A minibinder against a DUF4440 domain-containing protein

The binder covers a stretch of strands on the target, a DUF4440 domain-containing protein from Hyphomicrobiales, along with the neighboring loops and helical turns. This surface mixes aromatic and aliphatic side chains with charged ones. The binder is a helical chain of 75 residues. Nothing here was measured: every structure and outcome comes from computational prediction.

Target sequence: MSVLKEKLFDLEEGFWEGDAEFYRLNADEKCLVAFPGMVEVLENEALAGTVKQDDRWKDVTFSAQKLLCPAPTVAVIAYEATARKADGEPQRSSVTSGYIDRDGKWKLAWHHHTPLS

Starting binder sequence: SSRERAKEIFERLIRNHADDLEYAREKLGGHPEVKKLRDEILEYVEVYRTKGRPPLSFDFFDLLARFREAVRKNR

In silico complex, binder last:
């Protein structure tokens, strides 16, 4: 796995399990978010300000991990995830996330998330 | 403002799911999975009503998406 691919999947894990501070530091000023039934551009404070540490995903694992770099400062990852809430069964998702390099730091700029049954 | 836009987005999301929420309440009250998902959504709504901060997290968006699918499968 390339150094960039490893770095971006480490960041991605933080968006699943991390706290509000992680979001504040690692999401871009605006992030395009798409889930079934929801497509929005959200500002960092709106997204980060609602993250609750005691209600995050647990046991997150990624598979089918791919990386595409369409430009030197733009990277897209895609993967399947399995994760669960503290009292729940494992759930599967298909995800694509876009990152932009802001002065040497990669920031989440879009997140497309489709729960799988 | 950014805060007002966030409130508008959250309220729109709840409105867009109102028919599914009502259907689940009226017709699927005995379905454990649907009931659990609906109750979780209503918890977010109650926090918004009491704290004034609209929950716009990936976790909430995932919850809505899974709820929609659970209702669709059980209509």
């Amino acid at each position: 796995m390339s150094v960039l691919k490893e770095k971006l999947f480490d960041l991605e894990e933080g968006f699943w399990e991390g706290d509000a501070e992680f979001y504040r530091l690692n999401a871009d000023e605006k992030c395009l978010v798409a889930f079934p039934g929801m497509v929005e551009v959200l500002e960092n404070e709106a997204l980060a300000g609602t993250v609750k540490q005691d209600d995050r995903w647990k046991d997150v694992t990624f598979s089918a991990q791919k990386l595409l770099c369409p430009a030197p400062t733009v990277a897209v990852i895609a993967y399947e995830a399995t994760a669960r809430k503290a009292d729940g069964e494992p759930q599967r998702s298909s995800v694509t996330s876009g990152y932009i390099d802001r002065d040497g730091k990669w920031k989440l700029a879009w997140h497309h998330h489709t729960p799988l049954s | 403002s950014s805060r007002e836009r966030a409130k508008e987005i959250f309220e729109r999301l709840i409105r867009n799911h109102a028919d599914d929420l009502e259907y689940a309440r009226e017709k699927l009250g005995g379905h454990p999975e649907v009931k659990k998902l609906r109750d979780e959504i209503l918890e977010y709504v109650e926090v918004y009503r009491t704290k004034g901060r609209p929950p716009l997290s990936f976790d909430f968006f995932d919850l809505l998406a899974r709820f929609r699918e659970a209702v669709r499968k059980n209509r």

Each step edits the incumbent, meaning the best design so far, and is judged against it. Edited residues always belong to the binder.

Step 1 is Asp62Tyr, in the third helix, where the aspartate lies against the target's Phe35 and Trp57. Should the binder carry this edit, its affinity is predicted to rise. The tyrosine keeps Trp57, gives up Phe35 and reaches the target's His113 and Pro115. A ring probably suits these cyclic side chains better than a short carboxylate does. Tyr62 joins the incumbent.

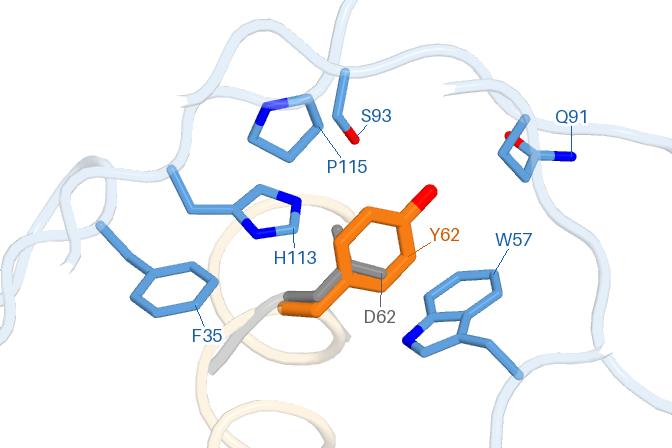
Asp62Tyr near the target's Phe35, Trp57, His113 and Pro115, with the old side chain gray, the new one orange and target residues blue. Here and below, any dashes link polar atoms that lie close in one sampled model; the discussion ignores those that don't recur across predictions.

Step 2 is Ser2Asp, at the start of the first helix, where the serine hydrogen-bonds to the target's Glu43. In the model, this edit seems unfavorable to binding. The aspartate still touches Glu43, but like charges now meet where the hydrogen bond was, a likely source of the penalty. Ser2 stays.

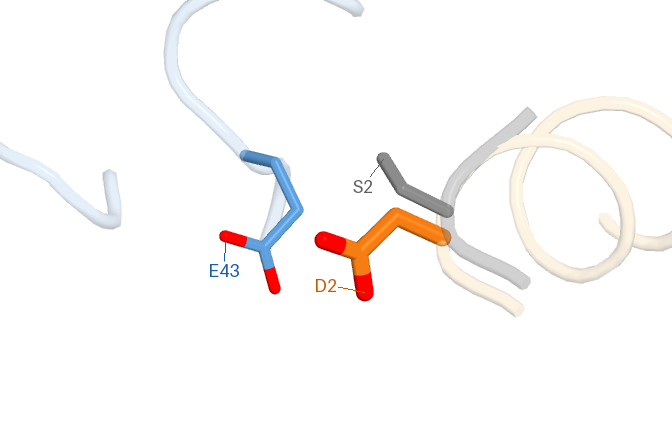
Ser2Asp beside the target's Glu43.

Step 3 is Ser2Arg/Tyr62Asp, replacing the serine bonded to the target's Glu43 and the ring against its Trp57, His113 and Pro115. If the pair goes ahead, the incumbent is predicted to remain the better binder. Arg2 forms a salt bridge with Glu43, while Asp62 falls back to the target's Phe35 and Trp57. Undoing step 1 plausibly explains the loss, and whatever the arginine offers does not cover it.

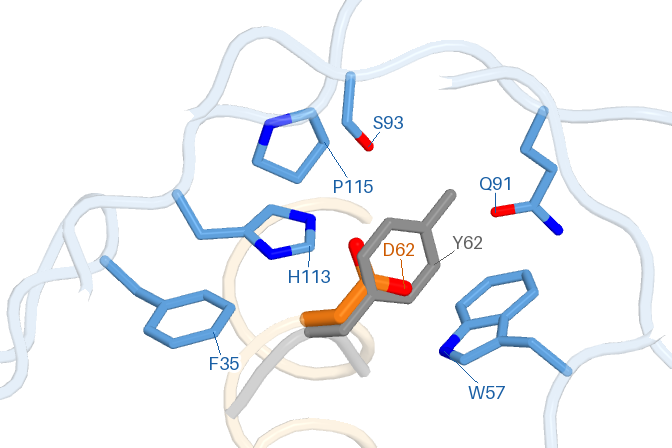
Tyr62Asp among the target's Phe35, Trp57, His113 and Pro115.

Step 4 is Tyr62His, again changing the residue that rests on the target's Trp57, His113 and Pro115. Introducing it keeps predicted affinity about level. Histidine touches the same partners, which suggests that a ring able to reach them matters more than the tyrosine hydroxyl. With no clear gain, Tyr62 stays.

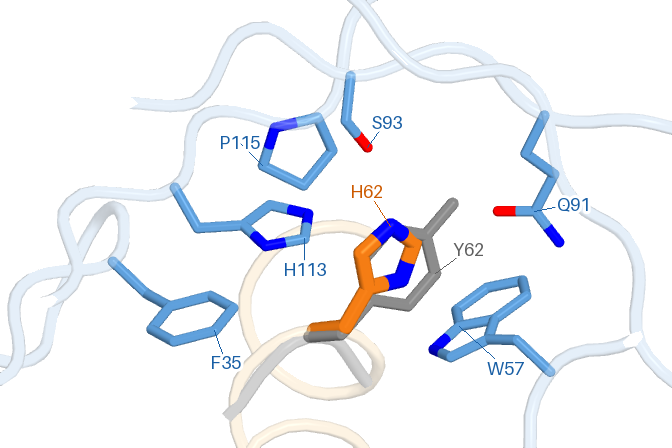
Tyr62His near the target's Trp57, His113 and Pro115.

Step 5 is Ala6Asn/Phe58Leu. Ala6, in the first helix, grazes the target's Ala46; Phe58, early in the third, sits among the target's Tyr23, Val33, Phe35, Leu47, Leu108 and His111. The pair is expected to improve binding. Asn6 remains peripheral, and Leu58 keeps all those partners except Leu108. The binder gains contacts with the target's Met38, Val51 and Lys52, though its Ala65 leaves the target's Pro36 and Pro115. A smaller hydrophobic residue may let the binder settle differently, but neither edit is tested alone. Both are carried forward.

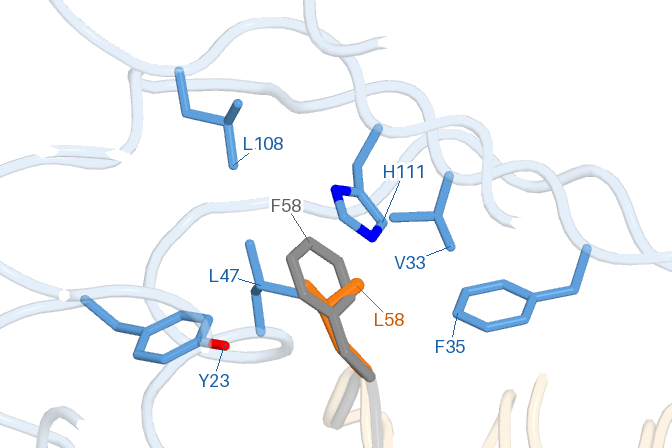
Phe58Leu among the target's Tyr23, Val33, Phe35, Leu47, Leu108 and His111.

Step 6 is Leu58Val/Arg68Thr. Leu58 occupies that hydrophobic pocket, while Arg68, later in the same helix, hydrogen-bonds to the backbone of the target's Pro36 and lies against its Gly37. Should the binder carry both, its predicted affinity falls sharply. The model cannot place it reliably, so there are no new contacts to read. Both replacements are shorter and beta-branched, which could cost reach and helix stability. Neither is kept.

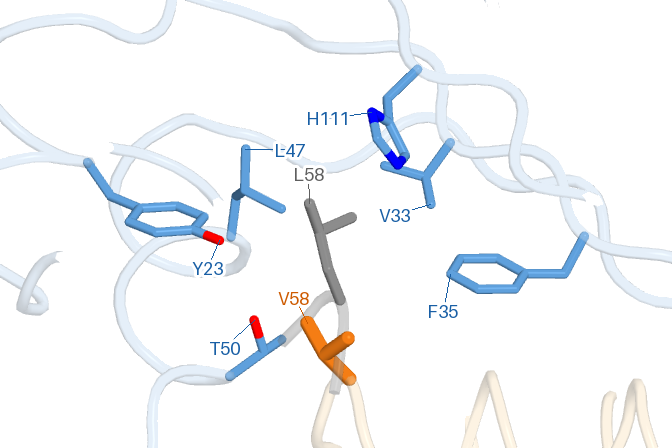
Leu58Val near the target's Tyr23, Val33, Phe35, Leu47 and His111.

Step 7 is Pro55Ala, in the loop before the third helix, where the proline touches the target's Thr50. This edit appears favorable to predicted binding. Alanine touches the same residue, so the contacts do not explain the gain; a less constrained loop is one possibility. Ala55 joins the incumbent.

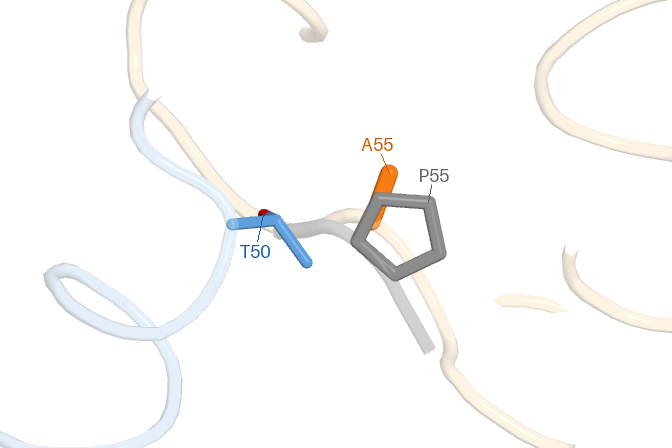
Pro55Ala beside the target's Thr50.

Step 8 is Leu13Ile, in the first helix, where the leucine rests on the target's Met38. If it goes ahead, the incumbent is expected to stay the stronger binder. Isoleucine loses Met38 and only brushes the target's Glu40. Branching closer to the backbone seems to leave it the wrong shape to meet the methionine.

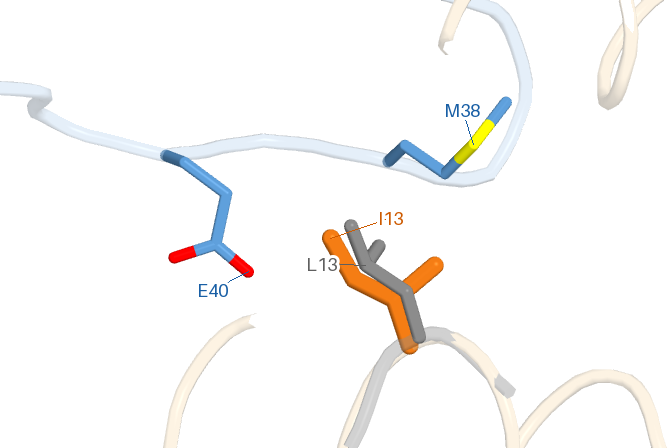
Leu13Ile near the target's Met38 and Glu40.

Step 9 is Ile9Gly/Leu64Ile. Ile9, in the first helix, lies over the target's Glu40 and Leu42, and Leu64, in the third, meets its Met38. Introducing the pair lowers predicted affinity greatly, and no dependable binding arrangement emerges. Glycine removes a packing side chain and tends to loosen helices, while isoleucine changes the shape offered to Met38. Either could contribute, and both are dropped.

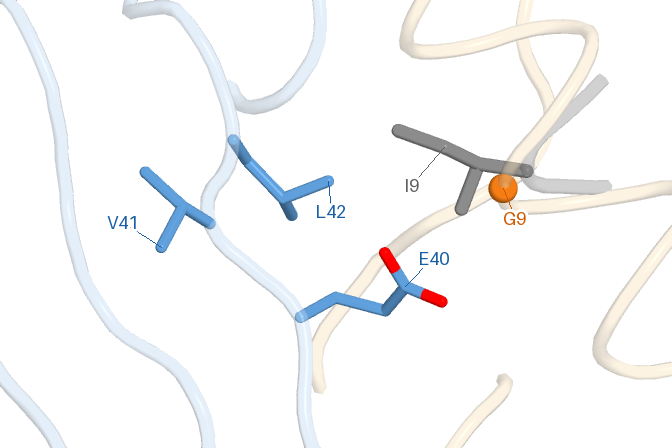
Ile9Gly near the target's Glu40, Val41 and Leu42.

Step 10 is Leu56Met/Arg68Glu. Leu56, in the loop, contacts the target's Leu42 and Ala46 and makes a backbone hydrogen bond with its Thr50; Arg68 holds the target's Pro36 and Gly37. The pair is expected to weaken binding. Met56 keeps Leu42, but its backbone now bonds to Ala46 instead, and Glu68 finds no lasting partner. The shifted loop and the lost arginine bond are both plausible causes, and the incumbent stands.

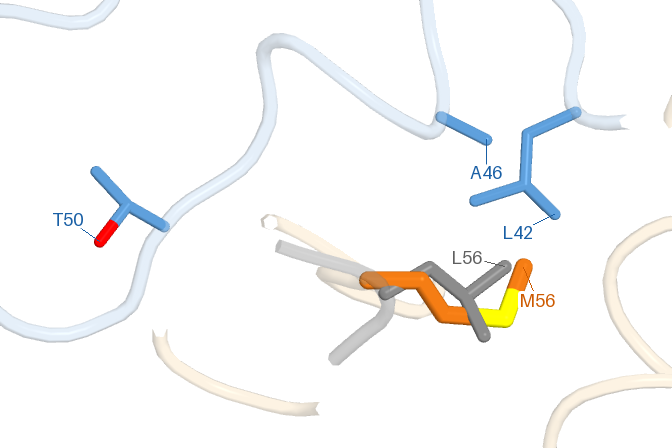
Leu56Met near the target's Leu42, Ala46 and Thr50.

Step 11 is Asp59His, in the third helix. The aspartate forms salt bridges with the target's Arg56 and Lys85 and a hydrogen bond with its Trp57. Should the binder carry histidine here, its affinity is predicted to drop steeply. His59 rests against the target's Asp55, Trp57 and Lys85 without those polar bonds, and new hydrogen bonds elsewhere do not compensate. This basic spot appears to need a negative charge, so Asp59 stays.

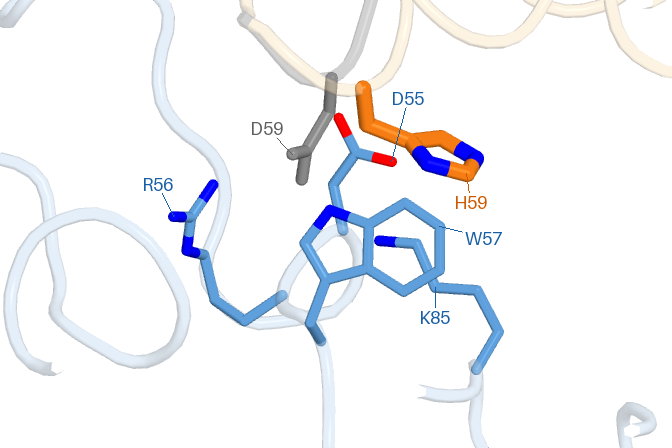
Asp59His among the target's Asp55, Arg56, Trp57 and Lys85.

Step 12 is Ala55Arg/Tyr62His. Ala55 touches the target's Thr50, and Tyr62 now contacts its Phe35 as well as Trp57, His113 and Pro115. In the model, the pair seems strongly unfavorable to binding. Arg55 keeps Thr50 but brings positive charge close to the target's Lys52, while His62 hydrogen-bonds to His113 and loses Pro115. Since histidine was tolerated in step 4, repulsion at the arginine is the likelier cause, although the incumbent has changed since then. Neither edit is kept.

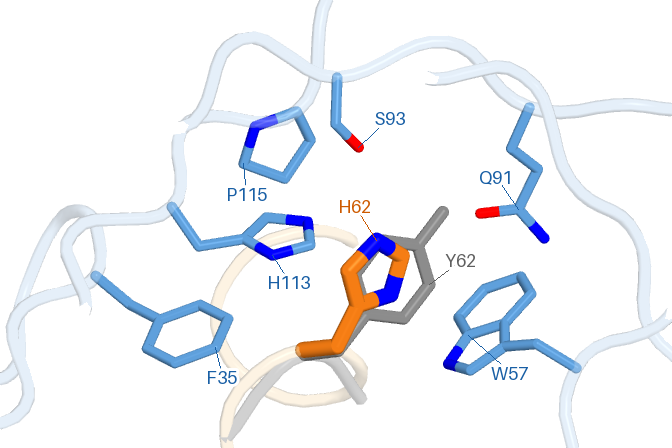
Tyr62His among the target's Phe35, Trp57, His113 and Pro115.

Step 13 is Phe61Leu/Arg66Lys, both in the third helix. Phe61 spans the target's Val33, Phe35, Met38, Glu40 and Leu42, and Arg66 hydrogen-bonds to its Gln91. If the pair goes ahead, the incumbent is predicted to bind better than the result. Lys66 preserves the bond and adds the target's Pro115, but Leu61 retains only Val33 and Phe35. The reduced hydrophobic coverage is the more probable cause, though it is not isolated.

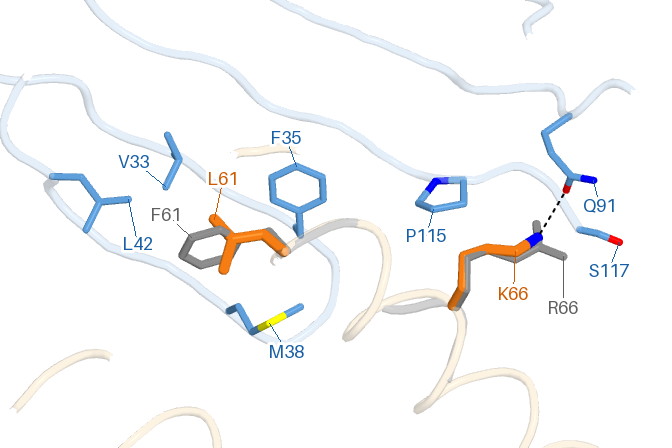
Phe61Leu/Arg66Lys near the target's Val33, Phe35, Met38, Leu42, Gln91 and Pro115.

Step 14 is Asn6Phe/Arg66Ser, changing a residue that skims the target's Ala46 and the one bonded to its Gln91. Introducing the pair lowers predicted affinity by a wide margin. Phe6 lies against the target's Glu43, Glu45 and Ala46, Ser66 makes only glancing contact, and the binder's Leu58 loses the target's Phe35. A greasy ring on an acidic patch and a missing hydrogen bond may both count. The incumbent stands.

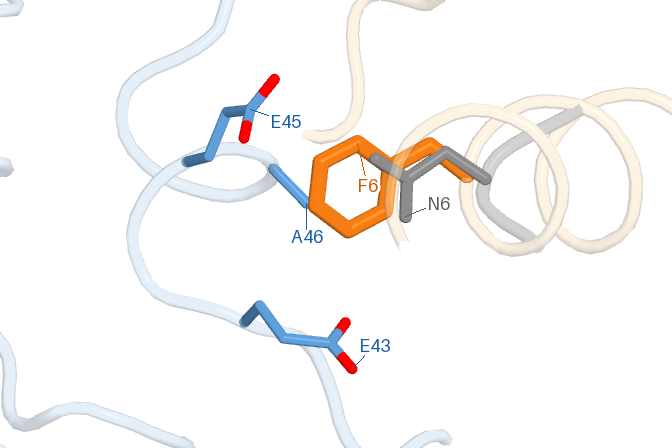
Asn6Phe near the target's Glu43, Glu45 and Ala46.

Step 15 is His17Met/Tyr62Asp. His17, in the first helix, leans on the target's Met38, and Tyr62 covers its Phe35, Trp57, His113 and Pro115. The pair is expected to weaken binding. Met17 scarcely reaches Met38, and Asp62 again lacks His113 and Pro115. The result fits the earlier preference for a ring at position 62, though the methionine may add to the loss. Both are dropped.

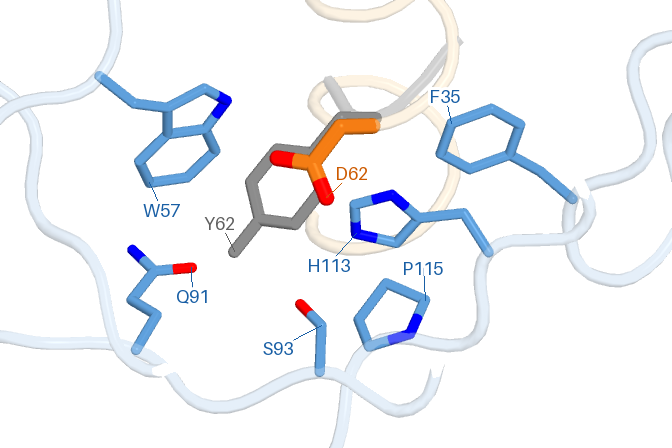
Tyr62Asp near the target's Phe35, Trp57, His113 and Pro115.

Step 16 is Leu56Lys, at the loop residue that meets the target's Leu42, Ala46 and Thr50. Should the binder carry it, its computed affinity falls a long way. The pose shifts: Lys56 contacts the target's Tyr23 instead, and the binder's Asp59 loses its salt bridge to the target's Arg56. A charged side chain probably cannot hold the hydrophobic spot that seats this loop. Leu56 stays.

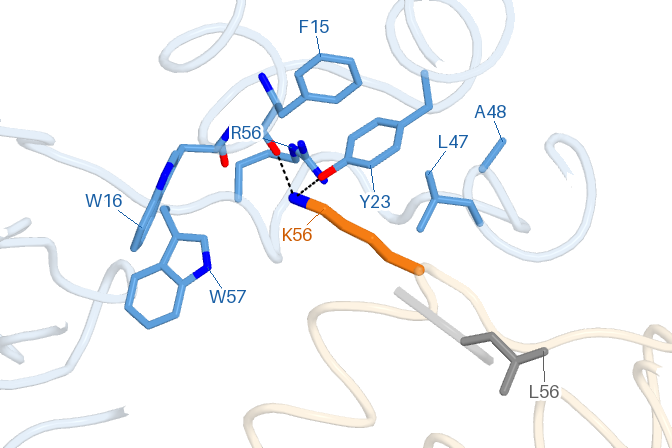
Leu56Lys, with the old binder laid onto the new pose, near the target's Trp16, Tyr23, Leu47, Arg56 and Trp57.

Step 17 is Arg53Glu, in the same loop, where the arginine touches the target's Thr50. The edit seems largely inconsequential for predicted binding. Glutamate makes no consistent contact, so the arginine's probably contributes little. The incumbent keeps Arg53.

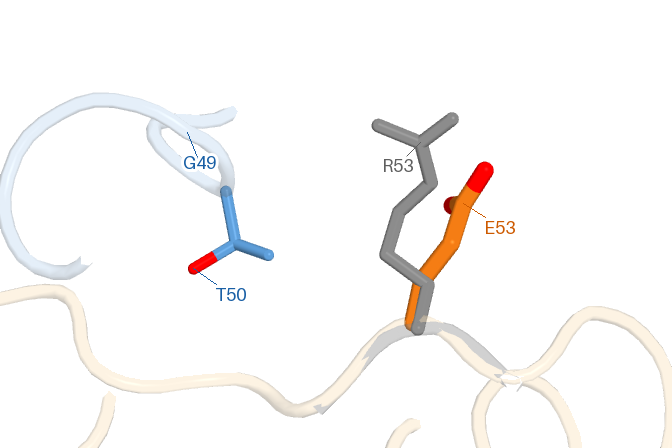
Arg53Glu near the target's Gly49 and Thr50.

Step 18 is Arg12Lys, in the first helix, where the arginine forms a salt bridge with the target's Glu40. If it goes ahead, the incumbent is predicted to be roughly matched. Lysine keeps the bridge, suggesting that either positive side chain serves. Arg12 stays.

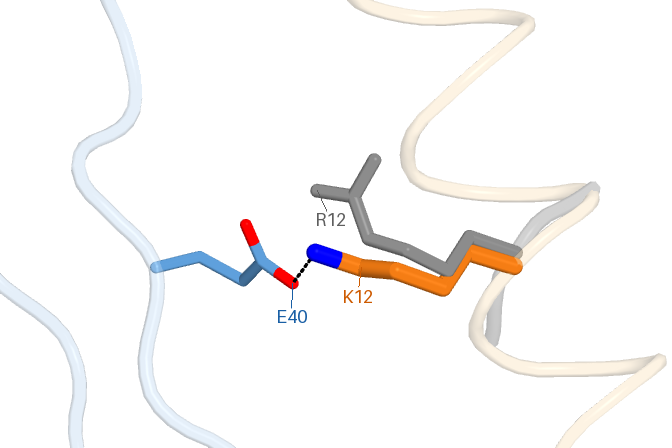
Arg12Lys beside the target's Glu40.

The best design overall is the one reached in step 7, carrying Ala6Asn/Pro55Ala/Phe58Leu/Asp62Tyr. It is predicted to bind far better than the start, and its interface is modelled with confidence.

Final binder sequence: SSRERNKEIFERLIRNHADDLEYAREKLGGHPEVKKLRDEILEYVEVYRTKGRPALSLDFFYLLARFREAVRKNR

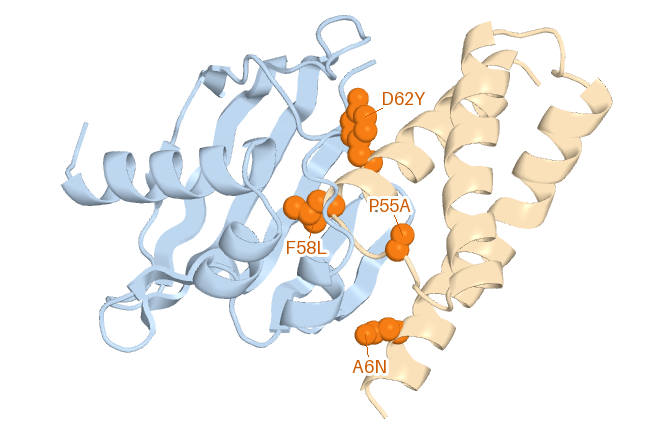
The whole final complex, with the target pale blue, the binder pale orange and the side chains that differ from the start as orange spheres.

The predictions favor a hydrophobic center built from the binder's loop and third helix: leucine at 56 against the target's Leu42 and Ala46, leucine at 58 in the pocket around its Tyr23, Val33 and Phe35, and phenylalanine at 61 reaching across to its Met38. The evidence for 58 and 61 comes only from paired edits. Binder position 62 does best with a ring, tyrosine or histidine, toward the target's Trp57, His113 and Pro115, and position 59 with aspartate facing the target's Arg56 and Lys85.

Around that center, they favor leucine at binder position 13, alanine at 55, serine at 2 and either arginine or lysine at 12, while 53 tolerates a charge reversal. The binder's Ile9, Leu64, Arg66 and Arg68 are worth keeping, though none was changed alone. They disfavor lysine at 56, losing the acid at 59, placing an acid beside the target's Glu43 and, less certainly, placing a positive charge beside its Lys52.